Researcher: The target is ferrous iron transport protein A from Gemmatimonadota, or possibly one domain of it.

Its sequence is: MDVPLRQAVELERIDAPNDEVEPLLERGILPGCKLRRVRNSPTGDPIISVEGTLLALRRESAAQLFVRKI

The starting design, an 81-residue minibinder, is: SEVNEIIADLVDTVFNILGPGKPSKKQKKKAEKVAEKTIKKLKKMGFSSKEIVKAVMKNPGGPSRKHKIFLLLTINKVFSQ

A model of the two together, with the target as the first chain:
């Protein structure tokens, strides 16, 4: 996921092995959900808004999210 | 609700196809076709991926963890198309 901060995007797909996709799906990170990159945590991991709910992702997990502009 | 009822029926159907043991390749293919068809129907009816996931996760008596994961992966596949 490589977008400017605060830009609203829609998740198109998660491009990862199933064992890495599963925990993201369980957190509500699904194709069709609305995302926004809000800020970085102090460690550099992105904090994203998923349908308005903030959560932190490891940079590796965020890189697996393929998005489109809304 | 309609999405909850449709998902409950799908969960039962997938459980019956895959069974309690390790499913065969034929069983997996059959379950995948049924799940994809149902999830595509729900998408066409206007349900979001989030609503469908909520129905899967809220199923109280329902699928084992592996069957819930199977459905979540199918939702990801359908909504990625």
């Amino acid at each position: 996921m490589d977008v400017p901060l605060r830009q609203a995007v829609e998740l198109e797909r998660i491009d990862a092995p199933n064992d890495e996709v599963e925990p993201l799906l369980e957190r509500g990170i699904l194709p069709g959900c609305k995302l926004r990159r809000v800020r970085n945590s102090p460690t550099g991991d992105p904090i994203i808004s998923v349908e308005g709910t903030l959560l932190a992702l490891r940079r590796e997990s965020a890189a697996q999210l393929f998005v489109r502009k809304i | 609700s309609e999405v909850n009822e449709i998902i409950a029926d799908l969960v039962d159907t997938v459980f019956n196809i895959l069974g309690p043991g390790k499913p065969s390749k034929k069983q997996k293919k059959k379950a995948e076709k049924v799940a994809e068809k149902t999830i595509k129907k729900l998408k066409k009816m206007g349900f979001s991926s989030k609503e469908i996931v909520k129905a899967v996760m809220k199923n109280p008596g329902g699928p084992s963890r592996k069957h819930k994961i199977f459905l979540l992966l199918t939702i990801n596949k359908v909504f990625s198309q």

What is the site like?

Modeller: The target offers hydrophobic side chains such as Val21, Leu25, Leu30 and Pro31, along with acidic Glu22 and Glu26 on a helix and a strand bearing Glu10, Arg13 and Ile14. All structures and binding effects here are computed, and would need confirming by experiment. Each step alters the best design so far, which I call the template.

Researcher: Take L72E in the binder. Does predicted binding drop?

Modeller: Yes, it drops. Leu72, on the binder's fourth helix, rests against the target's Leu25, and with glutamate there is no reliable bound arrangement. A charge is probably costly to bury against that leucine. Leu72 stays.

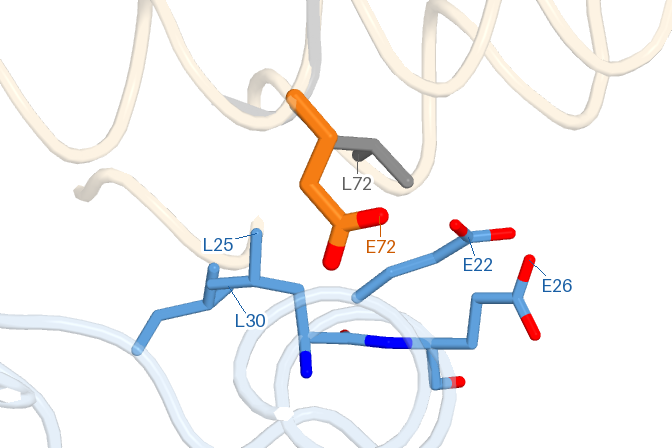
L72E overlaid on the earlier pose, with the old side chain gray, the new one orange, and target Glu22, Leu25, Glu26 and Leu30 blue. Only one of the repeated predictions is pictured each time, with dashes for its possible hydrogen bonds; the text follows the consensus of the predictions, so the two can differ.

Researcher: Relative to the template, is S49W modelled as tighter or looser?

Modeller: Looser. Ser49, on the binder's third helix, touches target Leu30 and hydrogen-bonds to the backbone of Pro31. Tryptophan leaves the binder's placement uncertain, perhaps because its broad, rigid ring does not fit. The swap is dropped.

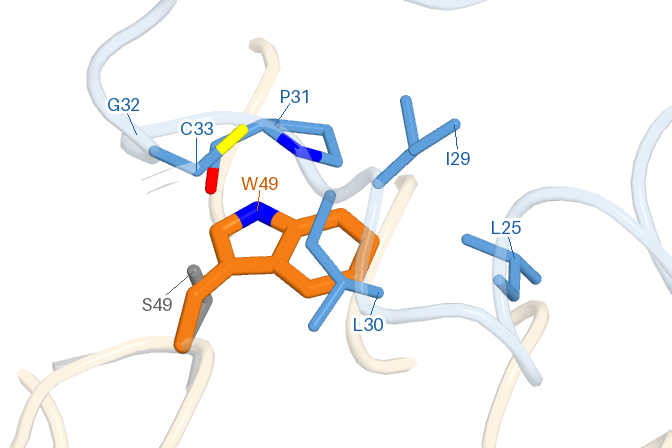
S49W overlaid on the earlier pose, near target Leu25, Leu30, Pro31 and Gly32.

Researcher: With I69L, would the binder be expected to hold on more firmly?

Modeller: No, about as firmly as before. Ile69, on the fourth helix, lies against target Glu22, and leucine reaches Glu26 too. Binder Arg65 gains a salt bridge to Glu26, but Leu72 loses its contact with target Leu25. These changes may cancel, and the template keeps isoleucine.

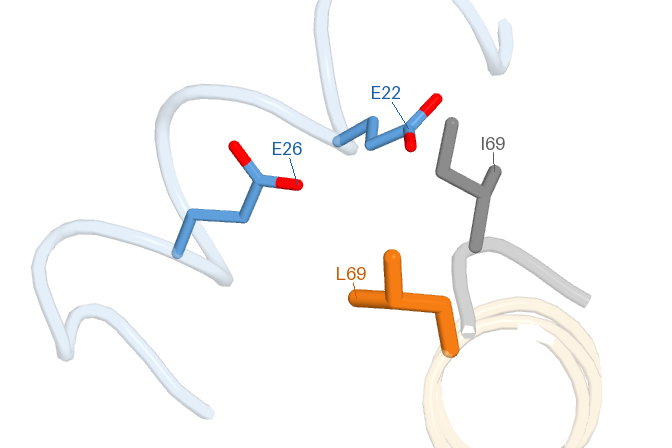
I69L beside target Glu22 and Glu26.

Researcher: Is I69H a predicted gain in affinity?

Modeller: No, it reduces predicted affinity. Isoleucine's contact with target Glu22 gives way to a complex that cannot be modelled with confidence. A flat, polar ring may sit less well on the glutamate's carbon chain than an aliphatic group does. The template is unchanged.

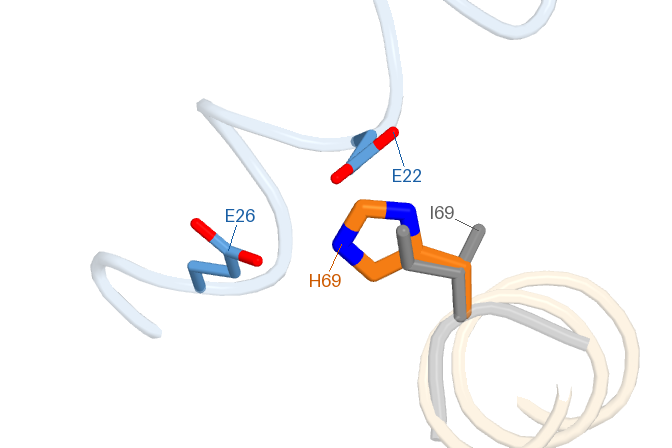
I69H overlaid on the earlier pose, beside target Glu22 and Glu26.

Researcher: Is S49M favourable or unfavourable for modelled binding?

Modeller: Favourable. Methionine gives up serine's hydrogen bond and lies against target Arg13 and Pro31. Elsewhere, binder Lys50 gains a salt bridge to target Glu10, while binder Met57 and Ile69 pick up target Leu30 and Leu25, respectively. The benefit may come from the whole binder settling differently. This becomes the template.

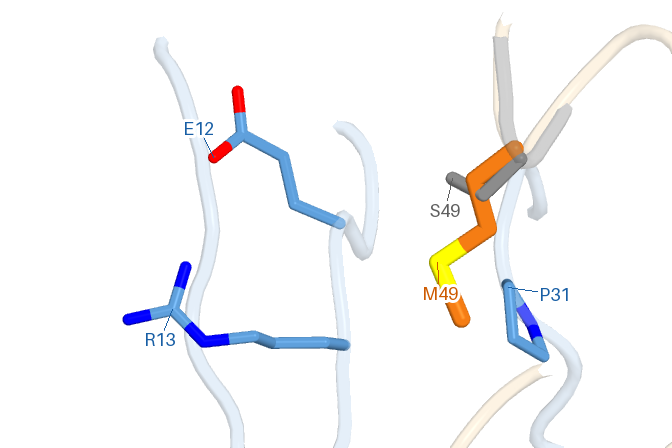
S49M with the old binder overlaid on the new pose, near target Glu12, Arg13 and Pro31.

Researcher: Judge P60I together with I69A. Does computed binding fall?

Modeller: Yes, it falls. Binder Pro60 is in a loop with no lasting target contact, while Ile69 now touches target Glu22 and Leu25. The variant has no dependable docking. Alanine may lose packing, or the loop may need proline's rigidity, but the pair cannot be separated. Neither is kept.

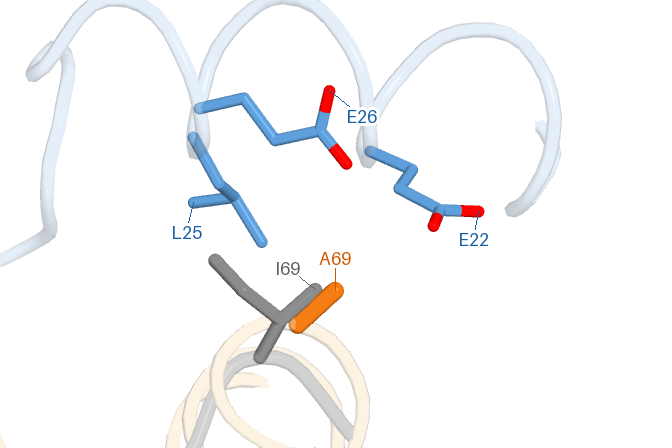
I69A beside target Glu22, Leu25 and Glu26.

Researcher: Is I69D predicted to bind more tightly or more loosely than the template?

Modeller: More loosely. Where isoleucine meets target Glu22 and Leu25, aspartate yields no clear binding mode. It plausibly loses hydrophobic contact and is repelled by the nearby glutamates. Ile69 stays.

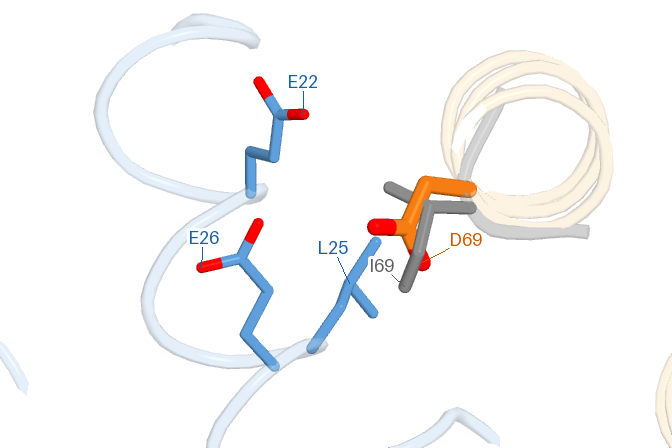
I69D beside target Glu22, Leu25 and Glu26.

Researcher: Would I69R give a firmer hold in the predictions?

Modeller: No, a far weaker one, so it is discarded. Arginine might seem a natural partner for target Glu22 and Glu26, yet no trustworthy complex emerges. Since both charges do badly, isoleucine's nonpolar packing on Glu22 and Leu25 seems to matter more than charge pairing.

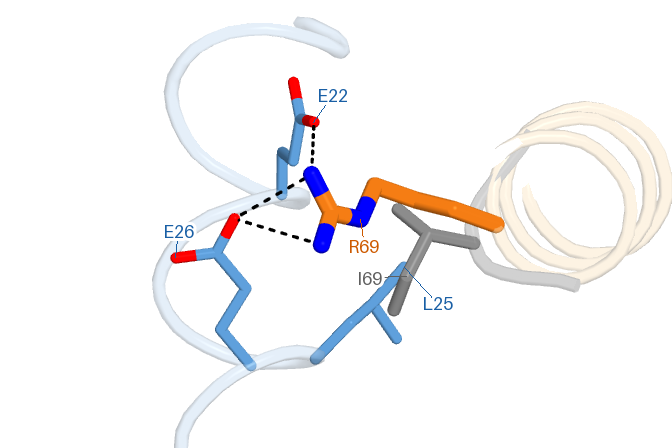
I69R beside target Glu22, Leu25 and Glu26.

Researcher: Does N76Y raise the computed affinity?

Modeller: No, it lowers it. Asn76, on the fourth helix, now touches target Ile14 and hydrogen-bonds to its backbone. With tyrosine the bound position is uncertain. The ring is probably too long to reproduce the small amide's bond, and the template keeps asparagine.

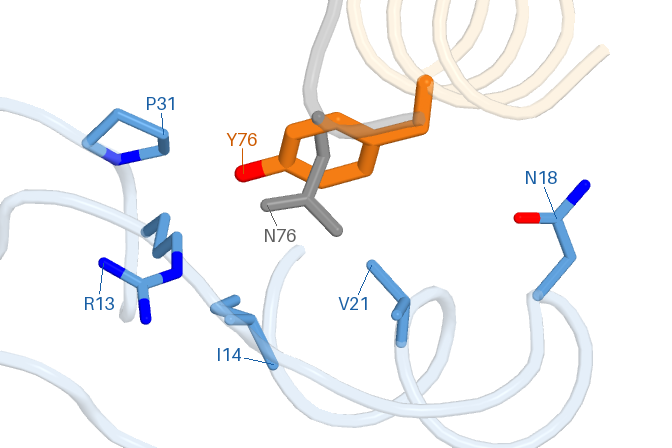
N76Y among target Arg13, Ile14, Asn18, Val21 and Pro31.

Researcher: Tell me whether V53W is favourable for predicted binding.

Modeller: It is strongly unfavourable. Val53, on the third helix, sits against target Pro31, and the tryptophan variant finds no convincing fit. So large a side chain may prop the surfaces apart. Valine stays.

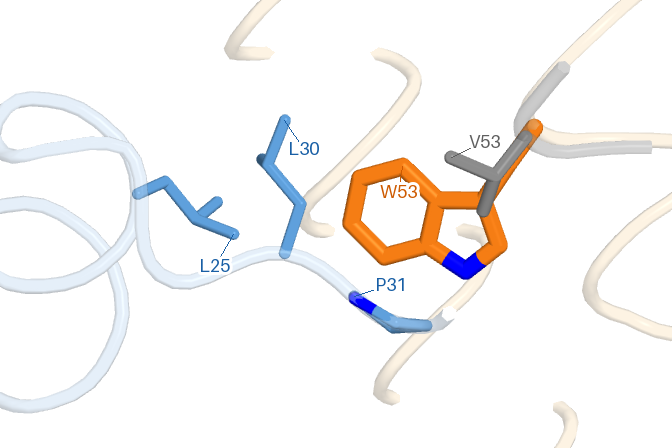
V53W near target Leu25, Leu30 and Pro31.

Researcher: Consider K29Q with V34I. Does modelled binding drop?

Modeller: No, it holds steady. Both positions are on the binder's second helix and make no persistent target contact before or after, which fits a neutral result. Neither swap is carried forward.

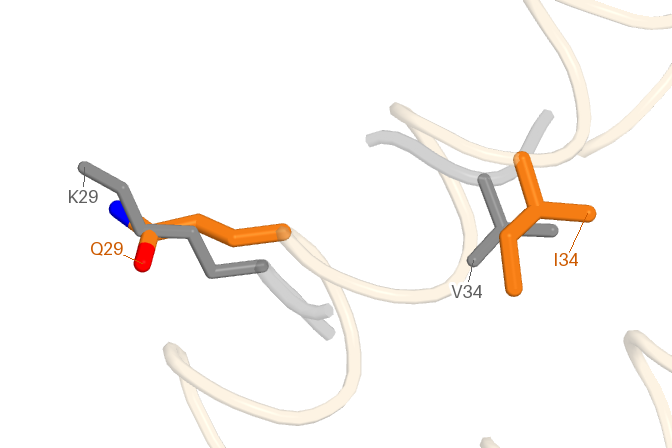
K29Q and V34I, with no target residue close enough to draw.

Researcher: Against the template, is S80N a tighter or looser binder in the predictions?

Modeller: Tighter. Ser80, near the end of the fourth helix, only grazes target Arg13 and Ile14. Asparagine hydrogen-bonds to Arg13 and to the backbone of Ile14, so its longer side chain appears to span a gap that serine cannot. Asn80 joins the template.

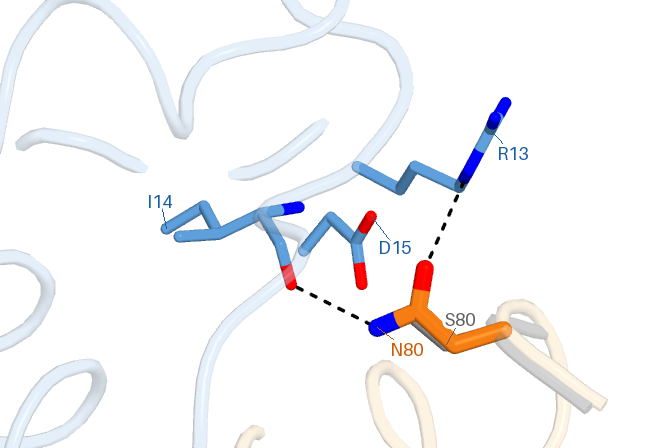
S80N beside target Arg13, Ile14 and Asp15.

Researcher: Would V53I be expected to grip the target more firmly?

Modeller: No, less firmly. Valine and isoleucine both touch target Pro31, so the contacts do not explain it. Together with the tryptophan result, it suggests little room for anything larger than valine, which stays.

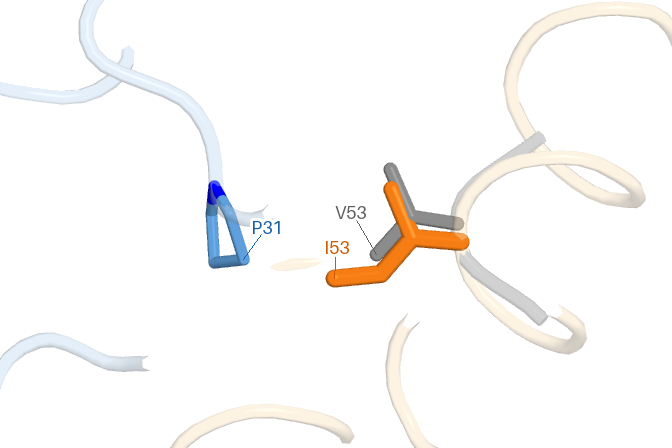
V53I beside target Pro31.

Researcher: Do N76T and K77T together improve predicted affinity?

Modeller: No, they reduce it sharply, and the binder cannot be placed reliably. Binder Asn76 bonds to the backbone of target Ile14, whereas its neighbour Lys77 only brushes target Asn18. Losing that bond is a plausible cause, but threonines also suit helices poorly, and neither swap is isolated. Both are dropped.

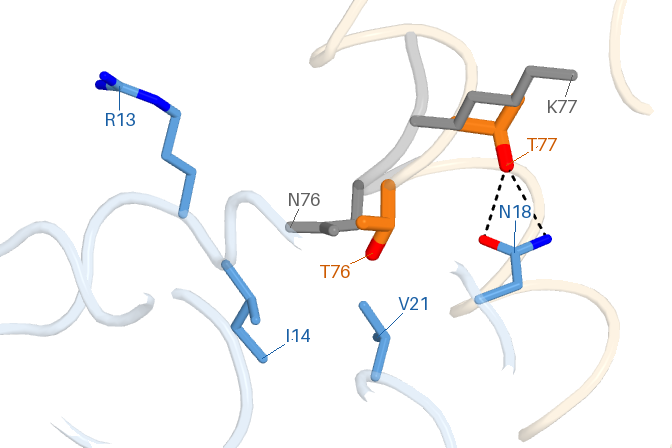
N76T and K77T near target Arg13, Ile14, Asn18 and Val21.

Researcher: Is D12K with F47Y favourable or unfavourable for computed binding?

Modeller: Favourable, and both enter the template. Binder position 12 is on the first helix and 47 is in a loop. Neither has a consistent target contact before or after, so the contacts offer no explanation, and neither swap can take the credit alone.

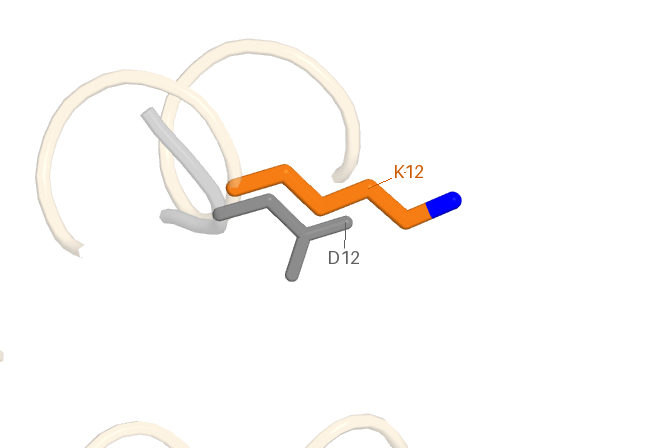
D12K, with no target residue close enough to draw.

Researcher: Judge N80S. Does predicted binding decline?

Modeller: Yes, it declines. Returning to serine trades the hydrogen bonds with target Arg13 and Ile14 for a glancing touch, and binder Lys50 stops packing against target Glu10. This supports the idea that the amide's reach matters. Asn80 stays.

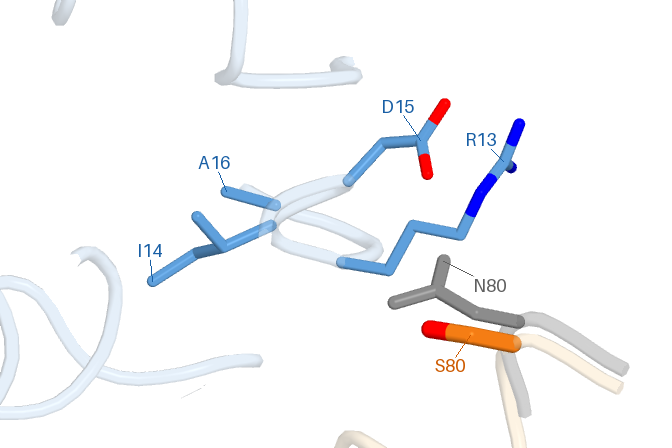
N80S beside target Arg13, Ile14, Asp15 and Ala16.

Researcher: Is L73Q modelled as tighter or looser than the template?

Modeller: Much looser. Leu73, on the fourth helix, nestles among target Asn18, Val21, Glu22 and Leu25. Glutamine still touches Asn18 and Glu22 and adds a hydrogen bond to the Asn18 backbone, but loses Val21 and Leu25. The new bond apparently cannot repay the lost hydrophobic packing, and leucine is kept.

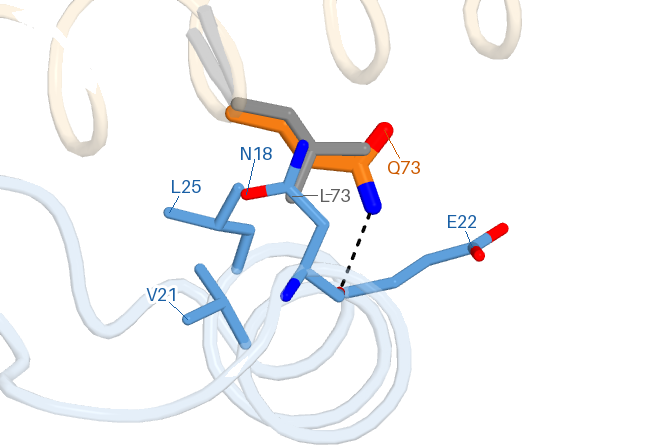
L73Q among target Asn18, Val21, Glu22 and Leu25.

Researcher: With M49P, would the predicted hold be firmer?

Modeller: Yes, firmer, and proline is adopted. Methionine lies against target Arg13 and Pro31, while proline only skims Glu12 and Pro31. Binder Val53 gains target Leu30, and Leu72 regains target Leu25. Meanwhile, binder Ile69 loses Leu25, and Arg65 loses a hydrogen bond to the backbone of target Glu26. Proline may help by shifting how the helices sit, since its own contacts do not explain the gain.

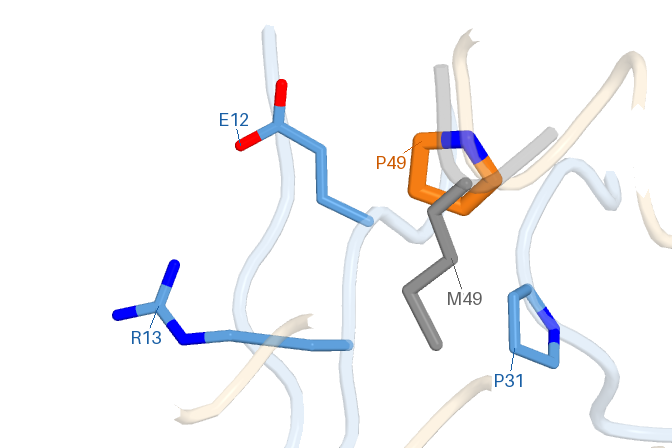
M49P near target Glu12, Arg13 and Pro31.

Researcher: Which design comes out best overall?

Modeller: The one carrying D12K, F47Y, S49P and S80N relative to the start. It is predicted to bind far better than the starting design, with a confidently modelled interface.

Its sequence is: SEVNEIIADLVKTVFNILGPGKPSKKQKKKAEKVAEKTIKKLKKMGYSPKEIVKAVMKNPGGPSRKHKIFLLLTINKVFNQ

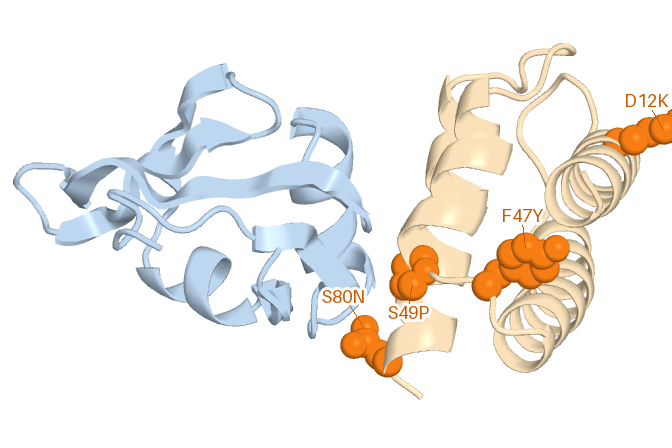
The final complex, with the target pale blue, the binder pale orange, and side chains that differ from the start as orange spheres.

Researcher: So what does this target want from a binder?

Modeller: The predictions favour an aliphatic centre with well-placed polar groups beside it. In the centre, binder Leu73 covers target Asn18, Val21, Glu22 and Leu25, Leu72 meets Leu25, and a compact Val53 fits against Leu30 and Pro31. Binder position 69 prefers isoleucine or leucine, even though it faces target Glu22.

Along the target's strand, they favour asparagines at binder positions 76 and 80, both bonding to the Ile14 backbone, with Asn80 also reaching Arg13. Binder Lys50 pairs with target Glu10, though no step tests it. At binder position 49, methionine improves on serine and proline on methionine, possibly through the seating of the binder.

They argue against charge at binder position 69, glutamate at 72, glutamine at 73, enlarging Val53, shortening Asn80 to serine, and the aromatic rings tried at 49, 69 and 76.